# Designing a minibinder against a LexA family protein: a review of the interface

The target is a LexA family protein from the Pseudomonas syringae group, and the sequence shown may be only one domain of it. The family is best known for the repressor that controls the bacterial SOS response to DNA damage.

Target sequence: GFFYRYEISDYDSKGPAFWLEVKGDSMTAPTGVSVPEGMMILVDTEADVQPGKLVIAKLPASNEATFKKLVEDGGVRYLKPLNPAYRMIECGADCRIIGVAVRMTGRL

The binder is a minibinder of 75 residues.

Starting binder sequence: MSKIEELMELLREFLKEQGKPGAEIYYEEIEGEIYIIIRTDLTDVTVLENFIEFMREYPELFKGVKSVVIRPVKN

Predicted complex (target, then binder):
């Protein structure tokens, strides 16, 4: 299979980390960093969470995890899709950041 | 029982407890490194968080594992 594509990484996590496959196109961007559907992302659950990072988060009022860019404006945090067709979501007190996407890979 | 086989057995029980008894799990050895593949839908954040705690609970068993790869179930 294509598993060998996901093994090549120089990243050393200090806690739990795992590769996830991206579903949907909310992180498909026309320019800059783009993480299209089918790409694998390496999620580090103990990486430092800062605005600008790509994160896995719990959506408010939902049991679903989401993959977005963490941004901050005016002291308020948001989950920003890299695809401009999708809306930002406020990341308030009930928003949980589960981990940071630190690497990506995929088969072309 | 080897460490990877013990880990795979615990992982199967974990997935059953999380309501994922049909998840496909296996491991591969590639160039001397062990990779665990889990085919299931872990978009449920509670299941994902419980999996993170499972990994923290068995650090010695995961010590020989190069990576864990979680993929959706194929249609």
């Amino acid at each position: 299979g294509f598993f060998y594509r996901y093994e090549i990484s120089d990243y050393d996590s200090k806690g739990p980390a795992f590769w996830l496959e991206v579903k949907g196109d909310s992180m498909t961007a026309p320019t800059g960093v783009s993480v299209p559907e089918g790409m694998m992302i390496l999620v580090d659950t103990e990486a430092d969470v800062q605005p600008g990072k790509l994160v896995i988060a719990k959506l408010p009022a939902s049991n679903e995890a989401t993959f977005k860019k963490l941004v901050e404006d005016g002291g308020v945090r948001y989950l920003k899709p890299l695809n401009p067709a999708y809306r930002m979501i406020e990341c308030g007190a009930d928003c949980r950041i589960i981990g940071v996407a630190v690497r990506m890979t995929g088969r072309l | 029982m080897s460490k990877i086989e013990e880990l795979m057995e615990l992982l199967r029980e974990f997935l059953k407890e999380q309501g994922k008894p049909g998840a496909e799990i296996y491991y591969e050895e590639i160039e001397g490194e062990i990779y665990i593949i889990i085919r299931t839908d872990l978009t449920d954040v509670t299941v994902l968080e419980n999996f993170i705690e499972f990994m923290r609970e068995y650090p010695e068993l995961f010590k020989g594992v190069k990576s864990v790869v979680i993929r959706p179930v194929k249609n």

Structures and outcomes alike are computed: each result is a predicted shift in binding, and none was measured.

The site on the target centers on a strand running from A17 to E21, where F18, W19 and L20 offer a largely greasy surface. I56 and I98 add to it. Charged residues sit around it: E21, K23, E46, K58 and R96. Loops supply P16, T45 and the stretch N63 to A65, and F2 lies near the chain start. In the starting model, the binder covered this site with helix 2 (about residues 45 to 56) and strand 3 (about 67 to 71). Each trial below was compared with the baseline, meaning the best design so far.

## The start of helix 2 and the neighboring strands

Trial 1 was V45A, at the start of the binder's helix 2. It ranked better and became the baseline. V45 had touched the target's K58, N63 and I98; A45 rested on K58 and A65 and kept its backbone hydrogen bond with N63. The binder's E49 also gained contact with I98. A smaller side chain probably fitted more easily beside the N63 loop.

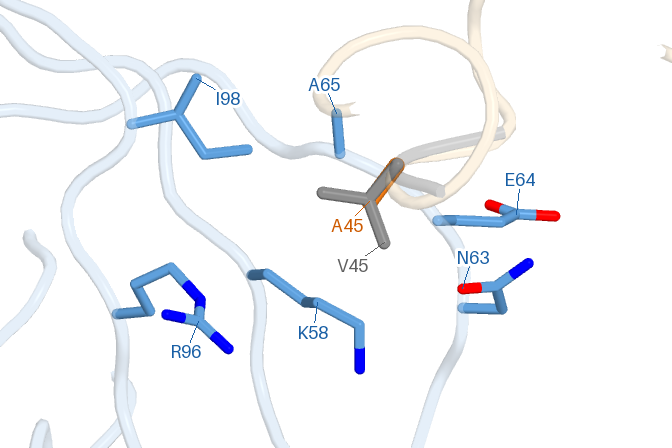
Binder swap V45A, with the old side chain in gray, the new one in orange and target residues including K58, N63, A65 and I98 in blue. In every panel, a dashed line is a polar contact in that particular model; only those that persist from model to model count as bonds in the text.

Trial 2 was I30V, on the binder's strand 1. It ranked about level, so the baseline stayed. I30 had lain against the target's F2, while V30 made no steady contact. Both side chains are hydrophobic and close in size, and the F2 contact probably contributed little.

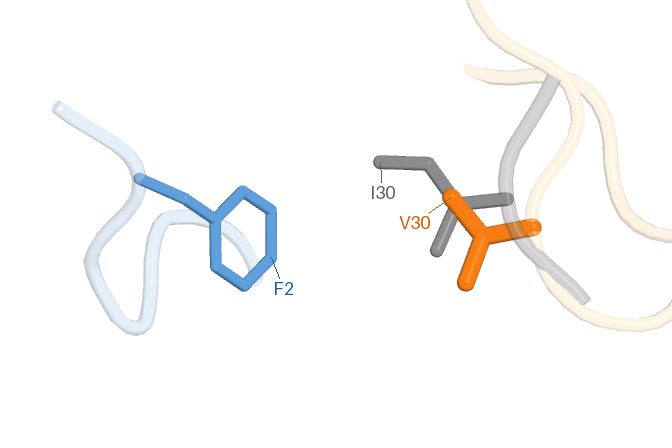
Binder swap I30V, shown with F2 of the target.

Trial 3 was I37S + A45R + R56S + I70T, spread over strand 2, helix 2 and strand 3 of the binder. It ranked far worse, and the baseline was kept. Before the swaps, I37 had no steady contact, A45 sat by K58 and A65, R56 paired with E46, and I70 covered F18 and L20. The new model was too uncertain for its contacts to be read. R45 would have brought positive charge towards K58, a plausible problem, but the four swaps cannot be separated.

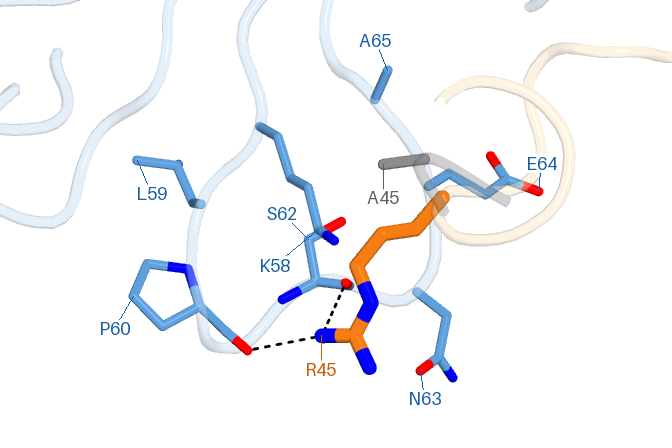
Binder swap A45R, one of four made together, shown with target residues including K58, N63, E64 and A65.

## Strand 3 and its partners

Trial 4 was S67A, at the start of the binder's strand 3. It came out ahead in the prediction and became the new baseline. S67 had hydrogen-bonded to the target's W19; A67 gave that up and lay against I8 instead. A small nonpolar side chain presumably suited the greasy I8 better than a hydroxyl did.

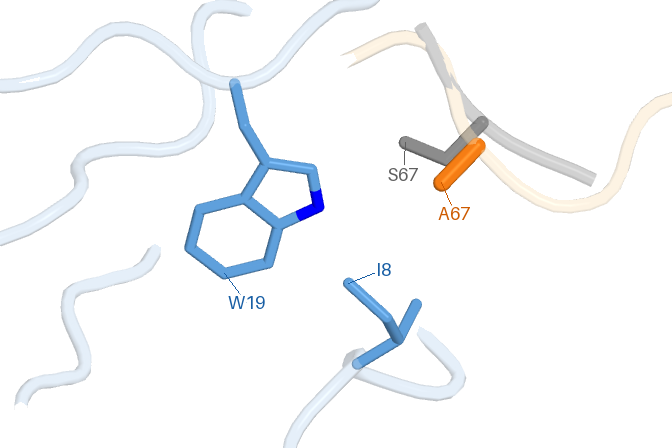
Binder swap S67A, shown with I8 and W19 of the target.

Trial 5 was I30D, back on strand 1. Predicted affinity was essentially unchanged, and the baseline stood. Neither I30 nor D30 made steady contact with the target in these models. That fits a position open enough to accept either a hydrophobic or a charged side chain.

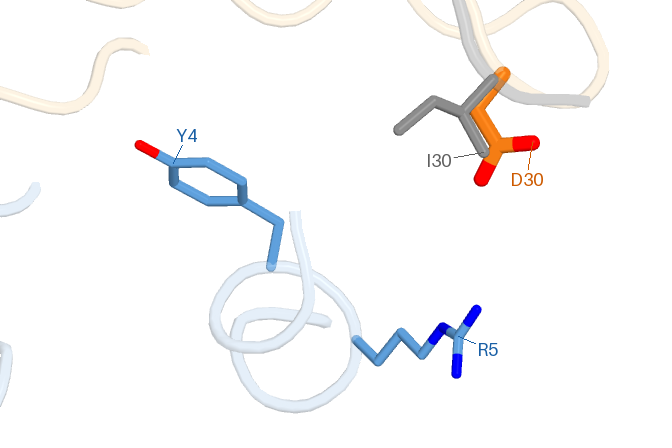
Binder swap I30D, shown with Y4 and R5 of the target.

Trial 6 was R39A + R56Y + I70T + P72R. It ranked worse and was not carried forward. Position 39 had no steady contact before or after. Y56 stayed on P16 but exchanged the salt bridge with E46 for a hydrogen bond. T70 lost the packing on F18 and L20 and the backbone pairing with W19, keeping only a hydrogen bond to E21. R72 formed a salt bridge with E21, where P72 had only rested against it. The binder also shifted on the target, so no single swap can be blamed, though the lost hydrophobic cover at position 70 may have mattered.

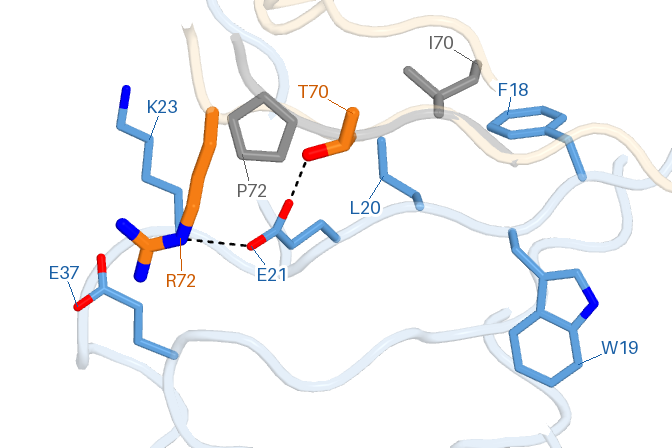
Binder swaps I70T and P72R, two of four made together, shown with target residues including F18, W19, L20 and E21.

## The buried face of helix 2

Trial 7 was E28D + L48H + I52M + M55R, three of them on helix 2. It ranked far worse, leaving the baseline in place. E28 had formed a salt bridge with the target's R5, L48 had covered F18 and I98, I52 had nestled among P16, F18 and T45, and M55 had sat on P16. No trustworthy arrangement was predicted afterwards. Polar or charged groups at 48 and 55 probably suited these hydrophobic neighbors poorly, but the trial does not show which swap did the harm.

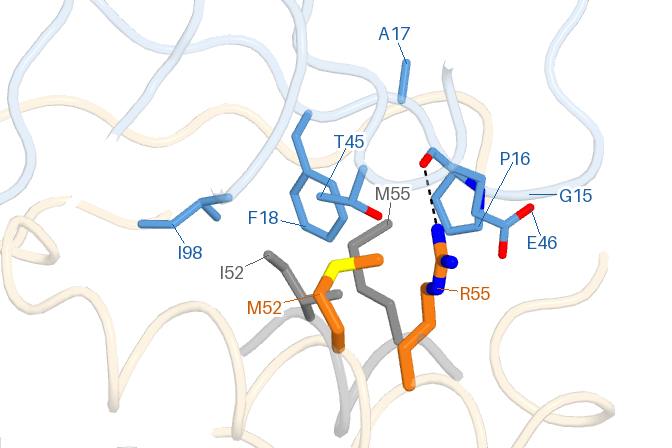
Binder swaps I52M and M55R, two of four made together, shown with target residues including P16, F18, T45 and I98.

Trial 8 was L48G, a lone swap in the middle of helix 2. It was predicted to impair binding severely, and the baseline remained. L48 had bridged F18 and I98, and with G48 the model no longer settled on a dependable pose. Glycine has no side chain to fill that greasy space, which is the likeliest reason.

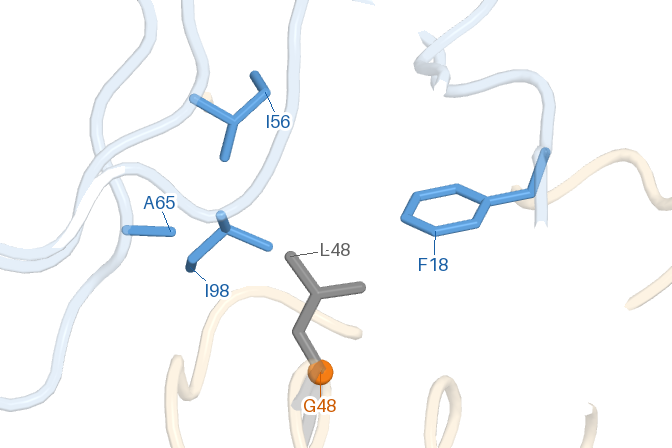
Binder swap L48G, shown with F18, I56, A65 and I98 of the target.

Trial 9 was R56Y, also alone, near the end of helix 2. It ranked worse, so R56 stayed. Y56 kept its place on P16, touched E46 and hydrogen-bonded to it, but the salt bridge was gone. Nearby, I52 lost P16, and the backbone of T46 lost its hydrogen bond to N63. New contacts from I37 to Y6 and from T46 to K58 did not make up the difference. Neutral tyrosine probably answered the negative charge of E46 less well than arginine.

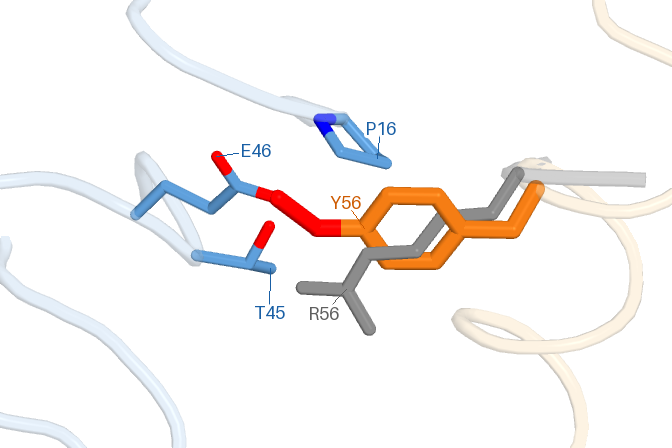
Binder swap R56Y, shown with P16, T45 and E46 of the target.

## The loop before helix 2, and the helix again

Trial 10 was T43E, in the loop leading into helix 2. It ranked about the same, and the baseline did not change. The backbone pairing with A65 persisted, and E43 added a salt bridge with the target's K23. That extra pairing brought no predicted gain, perhaps because a charge pair in an exposed loop competes with water.

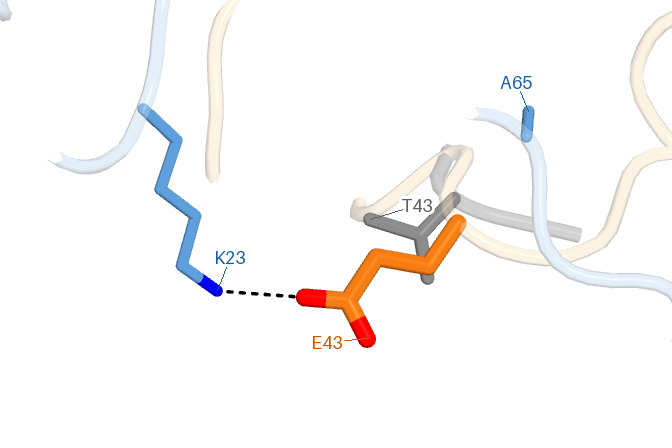
Binder swap T43E, shown with K23 and A65 of the target.

Trial 11 was D44N, one residue along. The prediction barely moved, and D44 was retained. Both D44 and N44 hydrogen-bonded to the target's N63, although the T46 backbone lost its own bond to that residue. N63 is neutral, so the binder's charge at 44 was probably not essential.

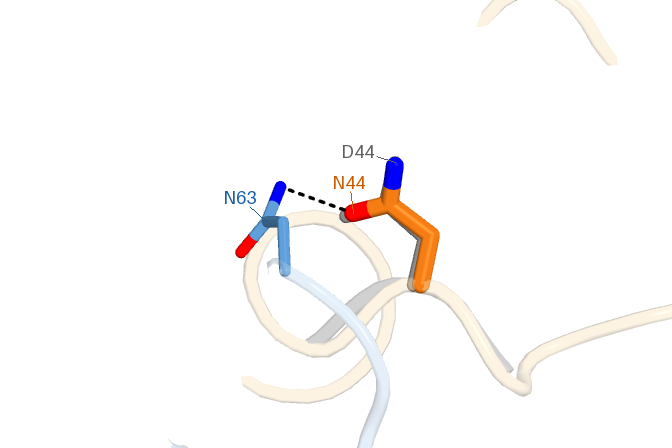
Binder swap D44N, shown with N63 of the target.

Trial 12 was Y26F + I30Q + F51W + I52R. It ranked far worse, and the baseline held. Position 26 made no steady contact either way. Q30 touched F2, and W51 lay firmly on F18, where F51 had only grazed it. R52 gave up P16 and F18, keeping T45 and forming a side-chain hydrogen bond to the backbone of I98. I37 gained F2, and M55 gained F18. A charged side chain at 52 was probably a poor match for F18, but the swaps were not tested apart.

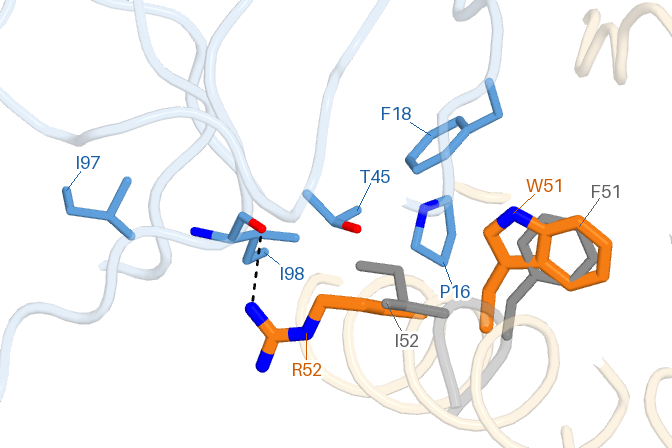
Binder swaps F51W and I52R, two of four made together, shown with target residues including P16, F18, T45 and I98.

Trial 13 was E49S, on helix 2. Predicted affinity fell, and E49 was kept. E49 had paired with the target's R96 and rested on I98; S49 lost the salt bridge and only grazed I98. L48 also lost I98, and the T46 backbone lost N63. Serine carries no charge to offset R96, the likely core of the loss.

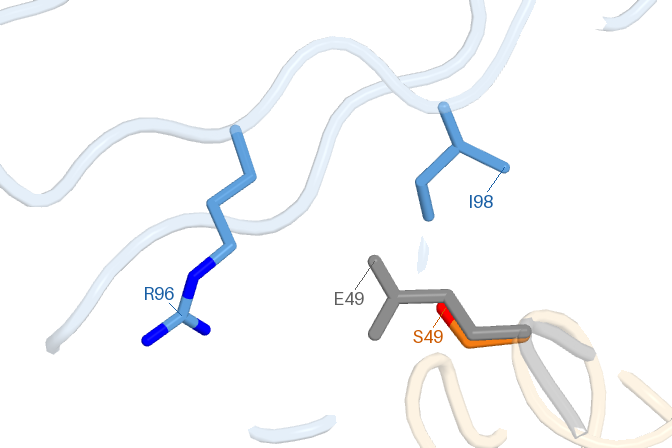
Binder swap E49S, shown with R96 and I98 of the target.

## The middle of strand 3 and the outer positions

Trial 14 was M8V + I30D + D44S + V69A. It ranked better, and all four swaps entered the baseline. Position 8 made no steady contact before or after, D30 only brushed R5, and S44 preserved the hydrogen bond to N63. V69 had lain on W19, whereas A69 lightly met W19 and M40. F51 gained F18 and R71 gained M40, while V68 lost F18. The contacts do not clearly explain the gain, and it cannot be assigned to one swap. I30D alone had been neutral in an earlier baseline.

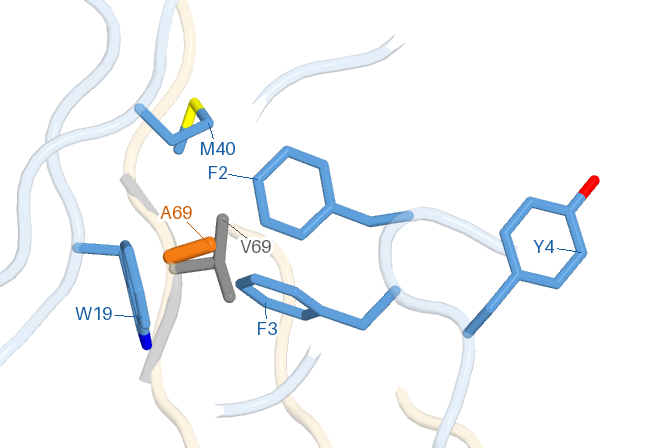
Binder swap V69A, one of four made together, shown with target residues including F2, W19 and M40.

Trial 15 was I70Q, on strand 3. It was predicted to impair binding greatly, and I70 stayed. Q70 kept the backbone hydrogen bonds with W19 and E21 and still lay against L20. Around it, L48 moved from I98 to L20, and Y35 lost I8. A polar amide probably sat badly on this greasy surface, though the contacts account only partly for so large a drop.

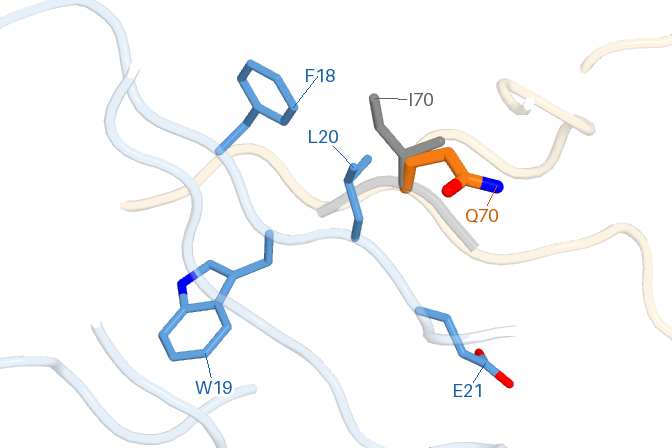
Binder swap I70Q, shown with F18, W19, L20 and E21 of the target.

Trial 16 was G22D, in a binder loop. It ranked about the same, so the baseline stood. Neither residue had steady contact with the target; the one gain was E28 touching F2. Distance from the interface probably explains the flat result.

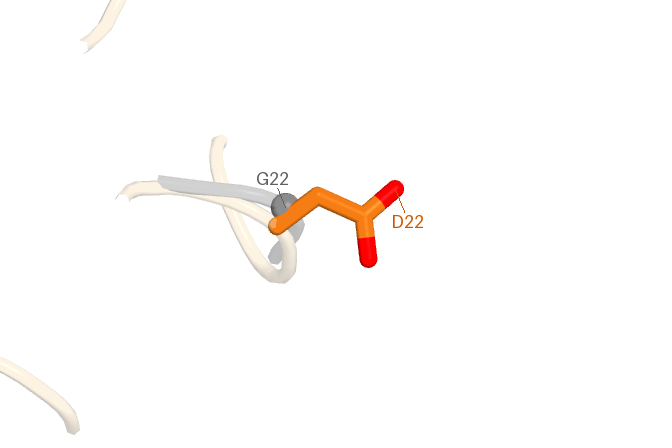
Binder swap G22D, with no target residue close enough to be drawn.

Trial 17 was A45L + F51W + M55Y + P72A. It ranked far worse and was left behind. L45 reached I56 but lost K58, A65 and the backbone bond with N63. W51 stayed on F18, and Y55 kept P16 while gaining a hydrogen bond to E46. A72 lost contact with E21. The whole pose shifted, and the loop bonds from T43 to A65 and S44 to N63 disappeared. Leucine's bulk at 45 may have helped displace the helix, but the other swaps could have contributed.

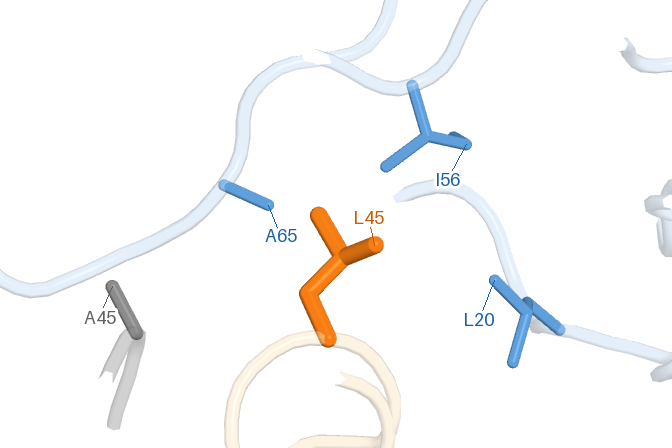
Binder swap A45L, one of four made together, with the old binder laid onto the new pose and L20, I56 and A65 of the target shown.

Trial 18 was A45E + L48I + E49L + A69M. It ranked far worse, and the baseline was unchanged. A45 had sat by K58 and A65, L48 on F18 and I98, E49 with R96 and I98, and A69 lightly on W19 and M40. The new pose could not be trusted, so no replacement contacts can be described. L49 could not have offered R96 a negative charge, one plausible weakness among four entangled swaps.

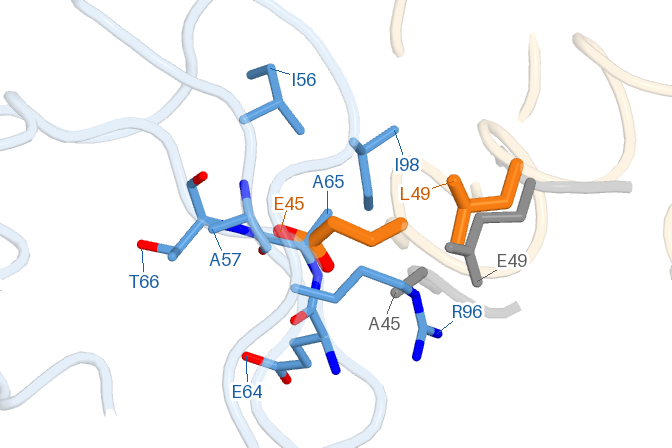
Binder swaps A45E and E49L, two of four made together, laid onto the earlier design's pose with target residues including A65, R96 and I98.

## The design that came out best

The best design overall was the one from trial 14, carrying M8V, I30D, D44S, V45A, S67A and V69A. It ranked far better than the start in the prediction, with a confidently modelled interface.

Final binder sequence: MSKIEELVELLREFLKEQGKPGAEIYYEEDEGEIYIIIRTDLTSATVLENFIEFMREYPELFKGVKAVAIRPVKN

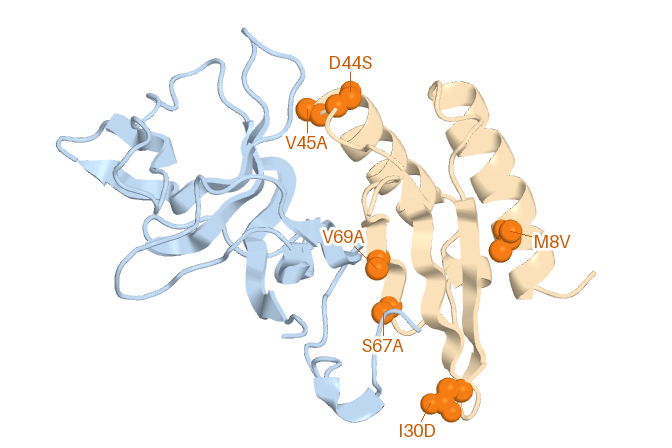
The whole final complex, with the target in pale blue, the binder in pale orange and the side chains that differ from the start as orange spheres.

## What this target wants from a binder

The predictions favor a hydrophobic helix face against F18 and I98. L48 has the clearest support, since glycine there was severely harmful on its own. I52 and M55 also line this face, but their replacements were tested only in groups. On strand 3, I70 should stay hydrophobic: glutamine alone ranked far worse even with its backbone bonds intact.

Charge should be matched at the edges. A negative side chain at 49 suits R96, and a positive one at 56 suits E46; serine and tyrosine, respectively, each ranked worse alone.

Small side chains are favored at 45 and 67, where alanine helped by itself. Arginine, leucine and glutamate at 45 all appeared in failed groups, so avoiding bulk there is sensible but not proven. Alanine at 69 came with a gain and methionine with a loss, again only in company.

Positions 22, 30 and 43 tolerated the single swaps tried, and 44 accepted asparagine while keeping its bond to N63. They look like places for adjusting other properties, not for seeking affinity. An added contact, even a salt bridge, did not guarantee a better prediction; preserving the greasy center and its matched charges looked more dependable.